User: The target is the Immunity protein 35 domain-containing protein from Corynebacterium, perhaps one domain of it. Its sequence is MIEGITDLRETVAAATGKRVTQFANSAYRFNNHWMIGPAENEPEGSPAYLVTPEGLCLKKTHQDSSEIDAFISHAVEITE
The starting design is a 94-residue minibinder: NNNNIKGKPALVIKYYFMGFVQKAKELFEKKYGKENVILIDSFVSEMNKIFREFKKGKIDLKELEKKLIELAKSVGVDTKEVKKYFDEFVKGVQ

Structure prediction before any mutation:
Amino acid sequence: MIEGITDLRETVAAATGKRVTQFANSAYRFNNHWMIGPAENEPEGSPAYLVTPEGLCLKKTHQDSSEIDAFISHAVEITE
Amino acid sequence: NNNNIKGKPALVIKYYFMGFVQKAKELFEKKYGKENVILIDSFVSEMNKIFREFKKGKIDLKELEKKLIELAKSVGVDTKEVKKYFDEFVKGVQ
Repeated sequence: MIEGITDLRETVAAATGKRVTQFANSAYRFNNHWMIGPAENEPEGSPAYLVTPEGLCLKKTHQDSSEIDAFISHAVEITE
Repeated sequence: NNNNIKGKPALVIKYYFMGFVQKAKELFEKKYGKENVILIDSFVSEMNKIFREFKKGKIDLKELEKKLIELAKSVGVDTKEVKKYFDEFVKGVQ
């Protein structure tokens, strides 16, 4: 279970092989799911990730824009 | 008109815009061939540069469209198609 932003960033970094610093300092939480985007200095094409309560990291791209929009519209933004 | 500040989170607007970039890139690839990687990357880079000006509030949505259409025209990409894909982006973020 994801306990907060630090835990989330560590979880997606481990799952993707990316550095923790490649992820945003804020994320969106809804129904025990988390959505986190790339850090501001990452390439414009960098994916976002949806993290399930089980800890699965699902890659989201521009093809998922409406899904990202719907999730975030229900979510609470969690900042550091 | 500055949609990324007023209505939707920047993350959402970014992913809708990436959809536009992908479609415009495909138009460029169809015209010039996928093997022209340096040219394709330059075209994508210019579109993202213009979008960064929009994110910073230096240009509004109308100017964003104008600059993207001018870029497409300058490289011989079909501006009617680019306009169509830009309108899809606008519909998504509104």
How does it sit on the target?

Advisor: Everything here, structures and binding effects alike, is computed, and nothing has been measured. In the model, the binder works mainly through its first helix and the loop before it. In that loop, K8 forms a salt bridge with the target's D69 and P9 rests on I72. On helix 1, L11 lies against Y28 and I72, and V12 against D69 and I72. Y15 hydrogen-bonds through its side chain to the backbone of S46, P47 and A48, and presses on A48, T61 and I68. Its own backbone also bonds to S65. Y16 contacts S65 and D69, with hydrogen bonds to both. Further along, M18 covers E44, G45 and H62, and Q22 touches H62. Helix 2 adds N48, which leans on E44, and R52, which forms a salt bridge with it.

User: Start with Y15→W/F51→M. Does this pair of substitutions hurt the binder's binding?

Advisor: Y15 is the helix 1 tyrosine bonded to the S46–A48 backbone. F51, on helix 2, has no steady contact with the target. Yes, the pair is predicted to hurt binding badly, so the baseline stays as it was. The model finds no settled pose for the variant, leaving no new contacts to read. Tryptophan is bulkier and lacks tyrosine's hydroxyl, which may be the problem, though F51→M could also contribute.

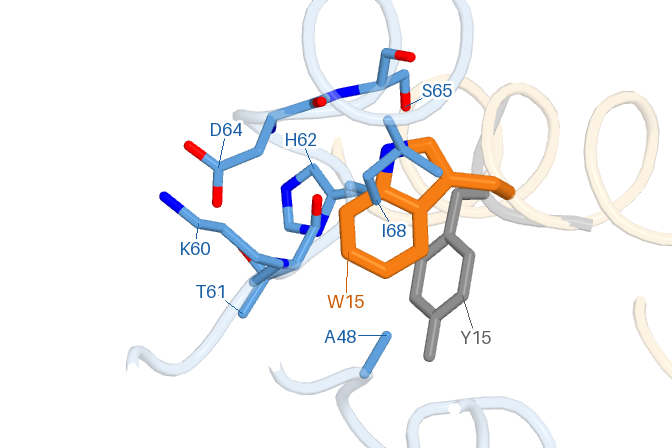
Close-up of Y15→W laid onto the earlier design's pose, with the old side chain gray, the new one orange and target residues including A48, T61, S65 and I68 blue. Throughout, dashed lines are the polar contacts of just the one model drawn; a bond that most other predictions lack is treated as absent in the text.

User: Next, G19→A alone, also on helix 1. Does binding survive it intact?

Advisor: G19 only grazes the target's H62. No, binding is expected to weaken, and the baseline is kept. The new design has no reliable pose. Alanine adds just one methyl group, and the contacts don't explain why that should cost anything.

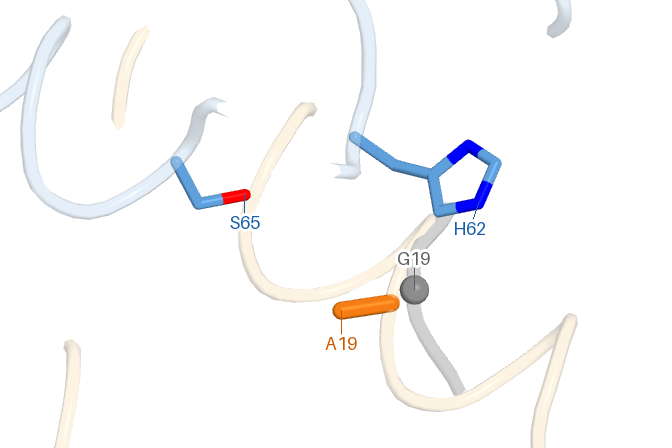
Close-up of G19→A, with the target's H62 and S65.

User: What about K8→H/P9→D/K55→M? Would that be a gain or a loss for binding to the target?

Advisor: In the loop before helix 1, K8 pairs with D69 and P9 rests on I72. K55, on helix 2, has no steady target contact. A loss, and a large one by prediction, so the baseline is unchanged. No dependable pose emerges. The likely reason is charge: histidine is a weaker partner for D69 than lysine, and D9 puts a negative charge where a nonpolar residue met I72. The three effects can't be separated.

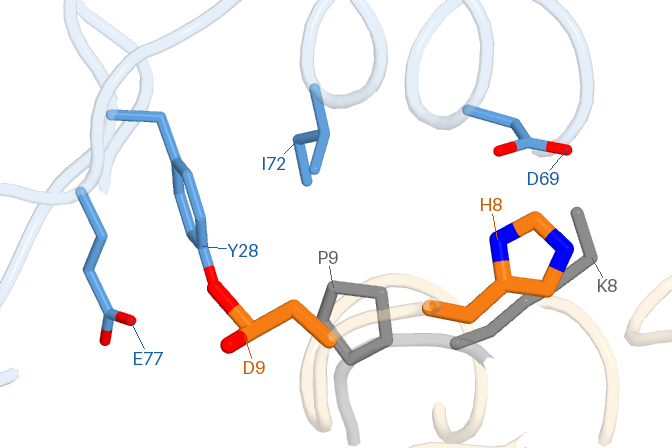
Close-up of P9→D and K8→H, with the target's Y28, D69, I72 and E77.

User: Now Y15→S/Y16→H/N48→Y. Does this design hurt the binder's binding?

Advisor: Y15 and Y16 are the neighboring helix 1 tyrosines, one reaching S46–A48, T61 and I68, the other S65 and D69. N48 leans on E44 from helix 2. Yes, the model expects a severe loss, and the baseline holds. Again the variant has no clear pose. Serine is far too small to replace the aromatic surface of Y15, which probably matters, but no single substitution can be blamed.

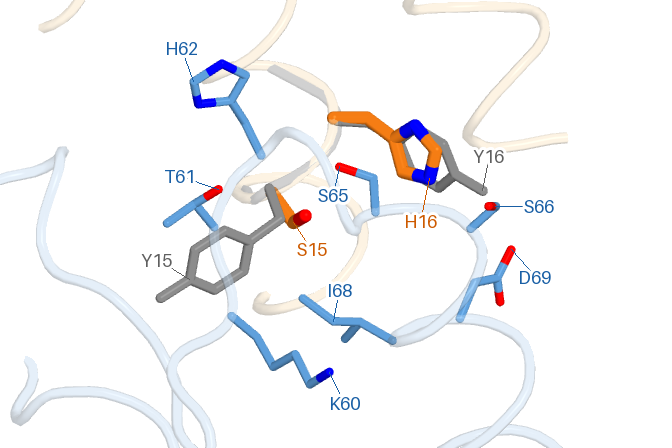
Close-up of Y15→S and Y16→H laid onto the earlier design's pose, with target residues including T61, S65, I68 and D69.

User: Take K14→L by itself. Does binding survive intact?

Advisor: K14, on helix 1, makes only slight contact with the target's P38 and E44. No, binding is predicted to weaken, and the design isn't carried forward. Its pose is uncertain, so the new contacts are unknown. Leucine gives up a positive charge close to the acidic E44, a plausible cause.

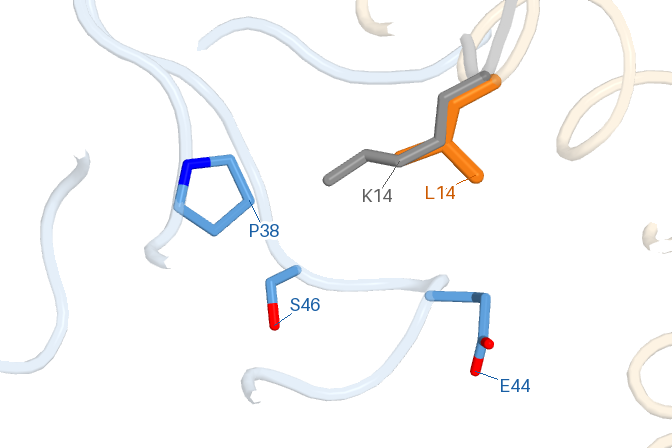
Close-up of K14→L, with the target's P38, E44 and S46.

User: Then M18→E/G19→A/K83→E. Would that be a gain or a loss for binding?

Advisor: M18 covers E44, G45 and H62 from helix 1, and its neighbor G19 just brushes H62. K83, on helix 4, has no steady contact. A gain, according to the predictions, so all three substitutions join the baseline. The E18 side chain now hydrogen-bonds to the backbone of G45, A19 sits against H62, and K14 gains a hydrogen bond to the backbone of S46. E83 still touches nothing. The added polar contacts may account for the gain, but the credit belongs to the set. A19 is acceptable in this company, though it wasn't when introduced alone.

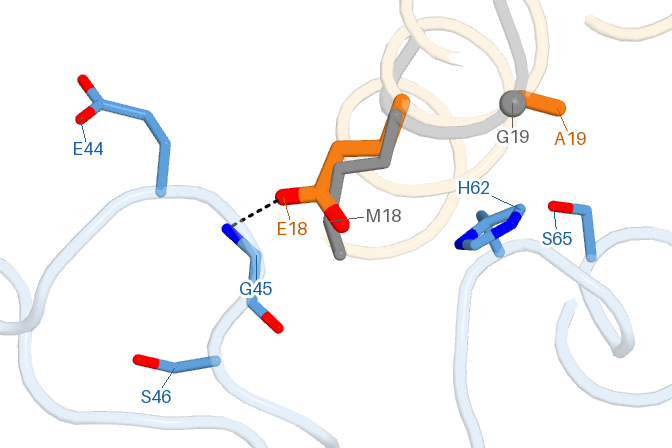
Close-up of M18→E and G19→A, with the target's E44, G45, S46, H62 and S65.

User: From that baseline, does E18→D hurt the binder's binding?

Advisor: E18 is the helix 1 residue whose side chain bonds to the G45 backbone. Yes, computed binding falls steeply, and E18 stays. The variant yields no trustworthy pose. Aspartate has the same charge on a shorter side chain, so reach is the likely issue.

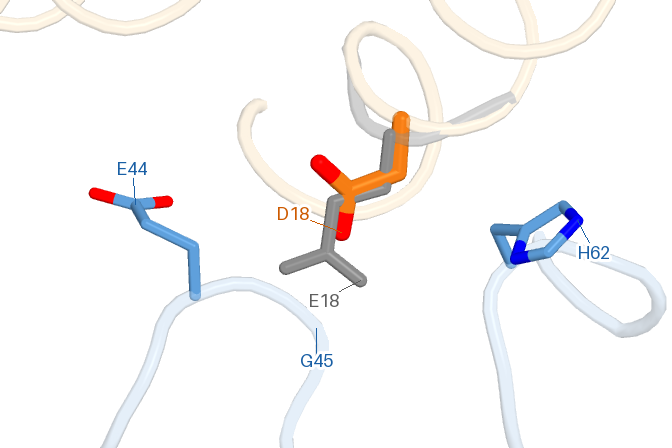
Close-up of E18→D, with the target's E44, G45 and H62.

User: Try N48→Y/K67→R/S74→K. Does binding survive intact?

Advisor: N48 rests on E44 from helix 2, while K67 and S74, both on helix 3, have no steady target contact. Yes, intact: predicted binding is about the same, and the baseline isn't replaced. Y48 still leans on E44, and R67 and K74 remain clear of the target. With the contacts so little altered, a neutral result is unsurprising.

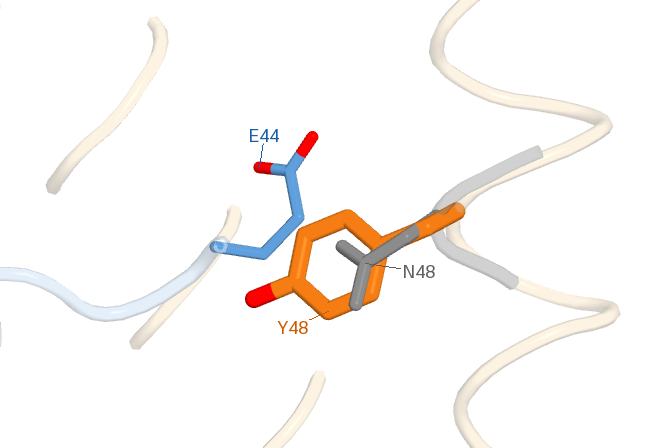
Close-up of N48→Y, with the target's E44.

User: Would K14→V/N48→S be a gain or a loss for binding to the target?

Advisor: K14 now hydrogen-bonds through its side chain to the backbone of S46, and N48 touches E44. A loss, again predicted to be large, so both residues are kept. No firm pose is available. Valine's side chain can't form a hydrogen bond, which may explain part of the drop. Serine is also smaller than asparagine, and the pair doesn't show which change matters more.

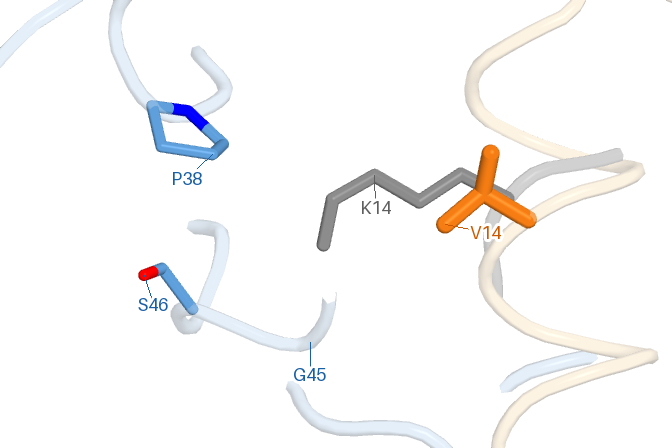
Close-up of K14→V, with the target's P38, G45 and S46.

User: Does K58→N hurt the binder's binding?

Advisor: K58 lies in a loop with no steady contact to the target. No, binding is modelled as essentially unchanged, and the baseline keeps its lysine. N58 doesn't touch the target either, which fits the result.

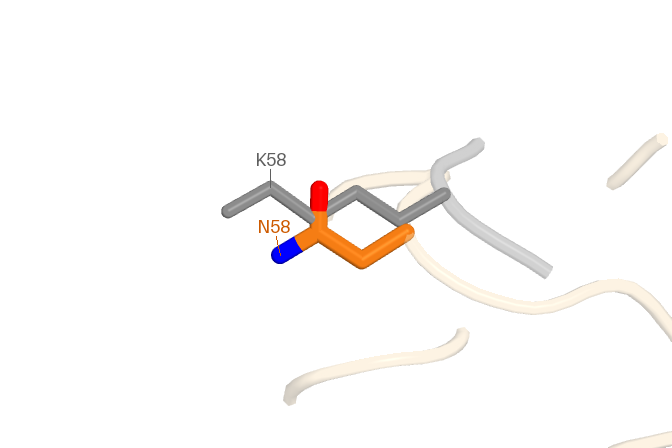
Close-up of K58→N, where no target residue is close enough to be drawn.

User: And A10→K/N48→F? Does binding survive that intact?

Advisor: A10, at the start of helix 1, has no steady target contact, and N48 leans on E44. Yes, and it is predicted to improve, so K10 and F48 enter the baseline. F48 rests on E44 as asparagine did, and K10 still makes no steady contact. Phenylalanine offers a larger surface, a possible source of the gain, but the pair doesn't show which substitution is responsible.

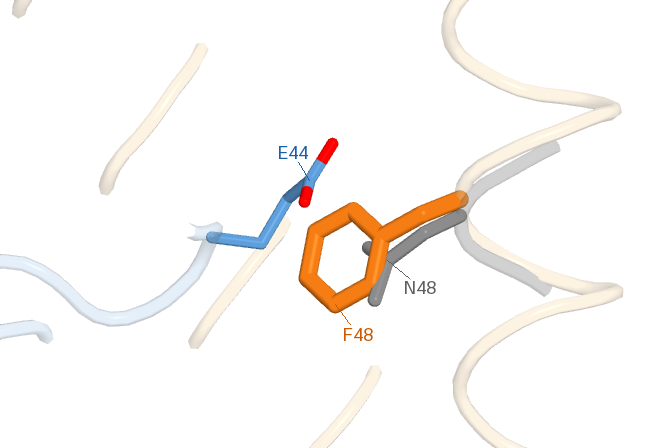
Close-up of N48→F, with the target's E44.

User: With those carried forward, would K8→L/L11→M/K14→H be a gain or a loss?

Advisor: K8 contacts D69 and forms a salt bridge with it. L11 sits against Y28, G37 and I72, and K14 hydrogen-bonds to the S46 backbone. A loss, and a heavy one in the predictions, so the baseline stands. The variant settles into no clear pose. L8 cannot pair with D69's charge, a likely contributor, though the other two substitutions may matter as well.

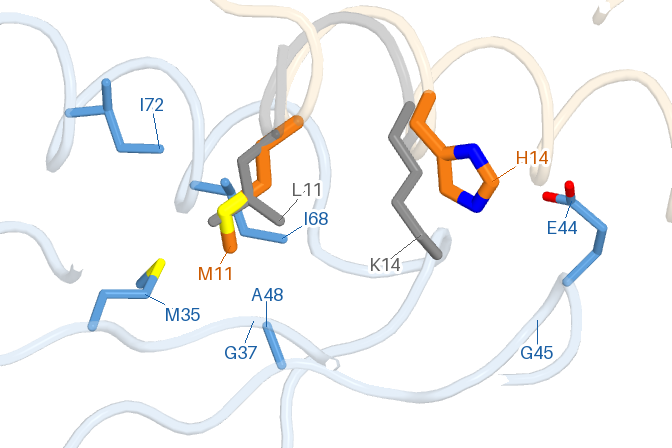
Close-up of L11→M and K14→H, with target residues including M35, G37, E44, G45 and I72.

User: Does L11→F/A19→G hurt the binder's binding?

Advisor: L11 has the same three neighbors, Y28, G37 and I72, and A19 sits against H62. Yes, the expected drop is large, and neither substitution is kept. This time there are contacts to read. F11 touches more of the target, adding M35 and I68, while G19 only skims H62. Elsewhere, K14 loses its hydrogen bond to S46, and Y15 loses its contact with P47. The bulkier ring may disturb its surroundings, but A19→G could share the blame. More contacts at one position don't guarantee better predicted binding.

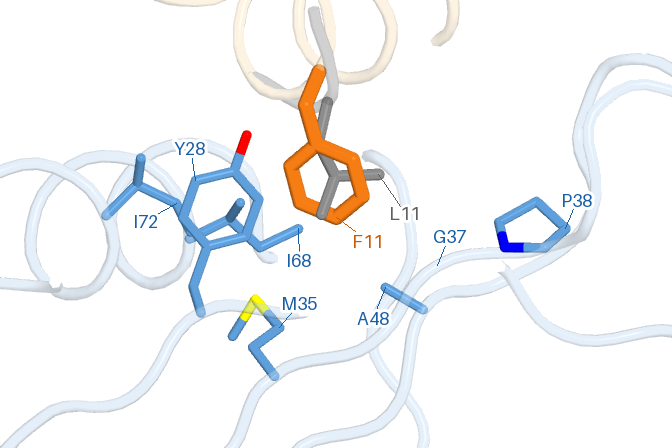
Close-up of L11→F, with target residues including Y28, M35, G37, I68 and I72.

User: Then L11→V alone. Does binding survive intact?

Advisor: The starting point is the same L11, against Y28, G37 and I72. No, it is predicted to weaken greatly, and leucine remains. The pose is unresolved. Valine is nonpolar too, but smaller, so it probably fills the site less well.

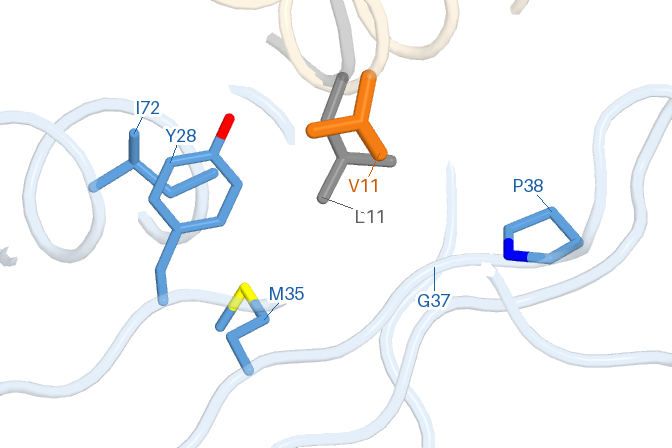
Close-up of L11→V, with the target's Y28, M35, G37, P38 and I72.

User: Next door, would V12→L be a gain or a loss for binding to the target?

Advisor: V12 lies against D69 and I72 from helix 1. A loss, with a large drop predicted, so valine stays. No reliable pose comes with it. Leucine is just as nonpolar but bigger, which suggests limited room here.

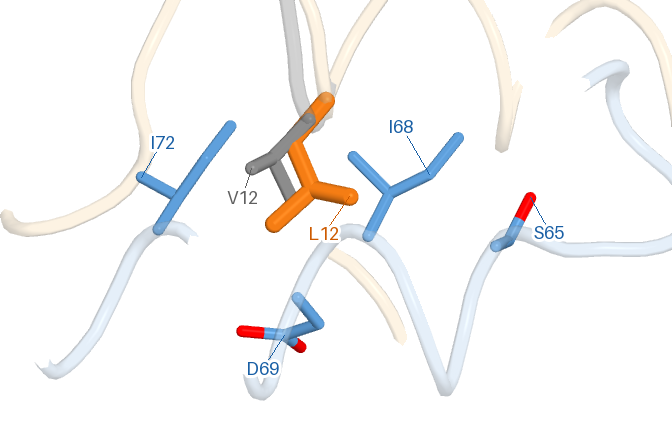
Close-up of V12→L, with the target's S65, I68, D69 and I72.

User: Does G7→L, in the loop before K8, hurt the binder's binding?

Advisor: G7 has no steady target contact. No, it helps: the predicted gain is large, and L7 joins the baseline. L7 doesn't touch the target steadily either, and K14 even loses its hydrogen bond to S46. The contacts therefore don't explain the improvement.

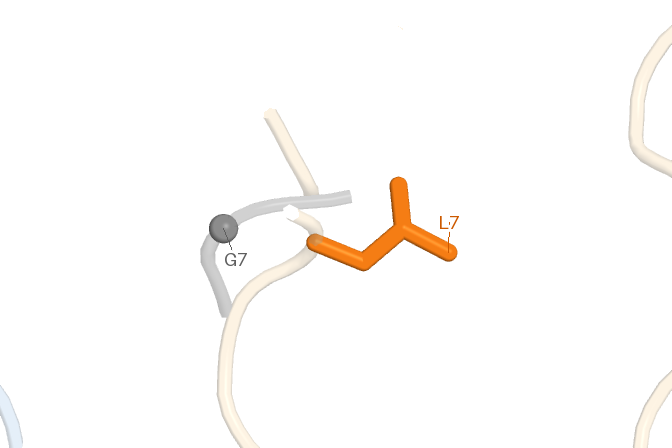
Close-up of G7→L, where no target residue is close enough to be drawn.

User: Where does that leave the design?

Advisor: The G7→L design is the best overall, and its binding is predicted to be far stronger than the starting design's. It carries G7→L, A10→K, M18→E, G19→A, N48→F and K83→E. Its sequence is NNNNIKLKPKLVIKYYFEAFVQKAKELFEKKYGKENVILIDSFVSEMFKIFREFKKGKIDLKELEKKLIELAKSVGVDTKEVEKYFDEFVKGVQ

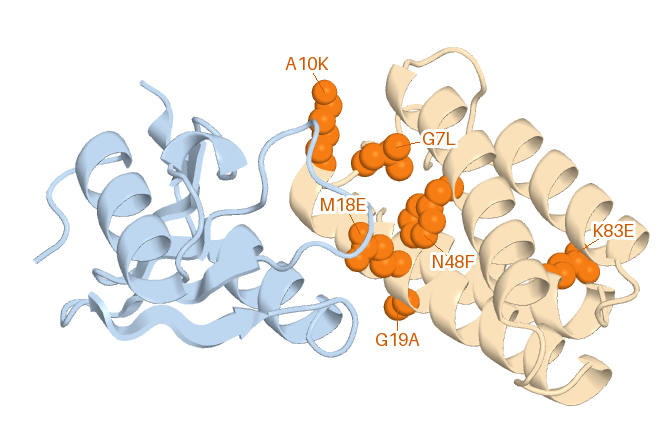
The whole final complex, with the target pale blue, the binder pale orange and the side chains that differ from the start shown as orange spheres.

User: So what does this target want from a binder?

Advisor: The predictions favor a first helix with closely fitted side chains. Position 11 wants leucine: valine alone costs a great deal, and methionine and phenylalanine fare badly in combinations. Position 12 wants valine, since leucine alone is costly. Position 15 favors tyrosine, for both its aromatic surface and its bonds to the S46 and A48 backbone. Y16, beside S65 and D69, is best kept too, though its only replacement came with other changes.

Charge matters at the edges. A lysine at position 8 suits D69, and R52, never varied, pairs with E44. Position 14 favors lysine: leucine alone weakens binding, and valine and histidine fail in company. Its bond to S46 isn't essential, however, as the final design lacks it and K14 rests on P38 instead. At position 18, glutamate reaches the G45 backbone, and the shorter aspartate is a poor substitute.

Position 48 is more tolerant. Tyrosine is neutral in one set, and phenylalanine belongs to an improved pair. P9 against I72 and Q22 against H62 complete the interface.

What to avoid is resizing L11 or V12, shortening E18, or removing the positive charge at K8 or K14. Alanine at position 19 depends on its surroundings, so it is best judged along with its neighbors. Finally, residues away from the target deserve attention: K58→N changes little, yet G7→L brings a large predicted gain that the contacts leave unexplained.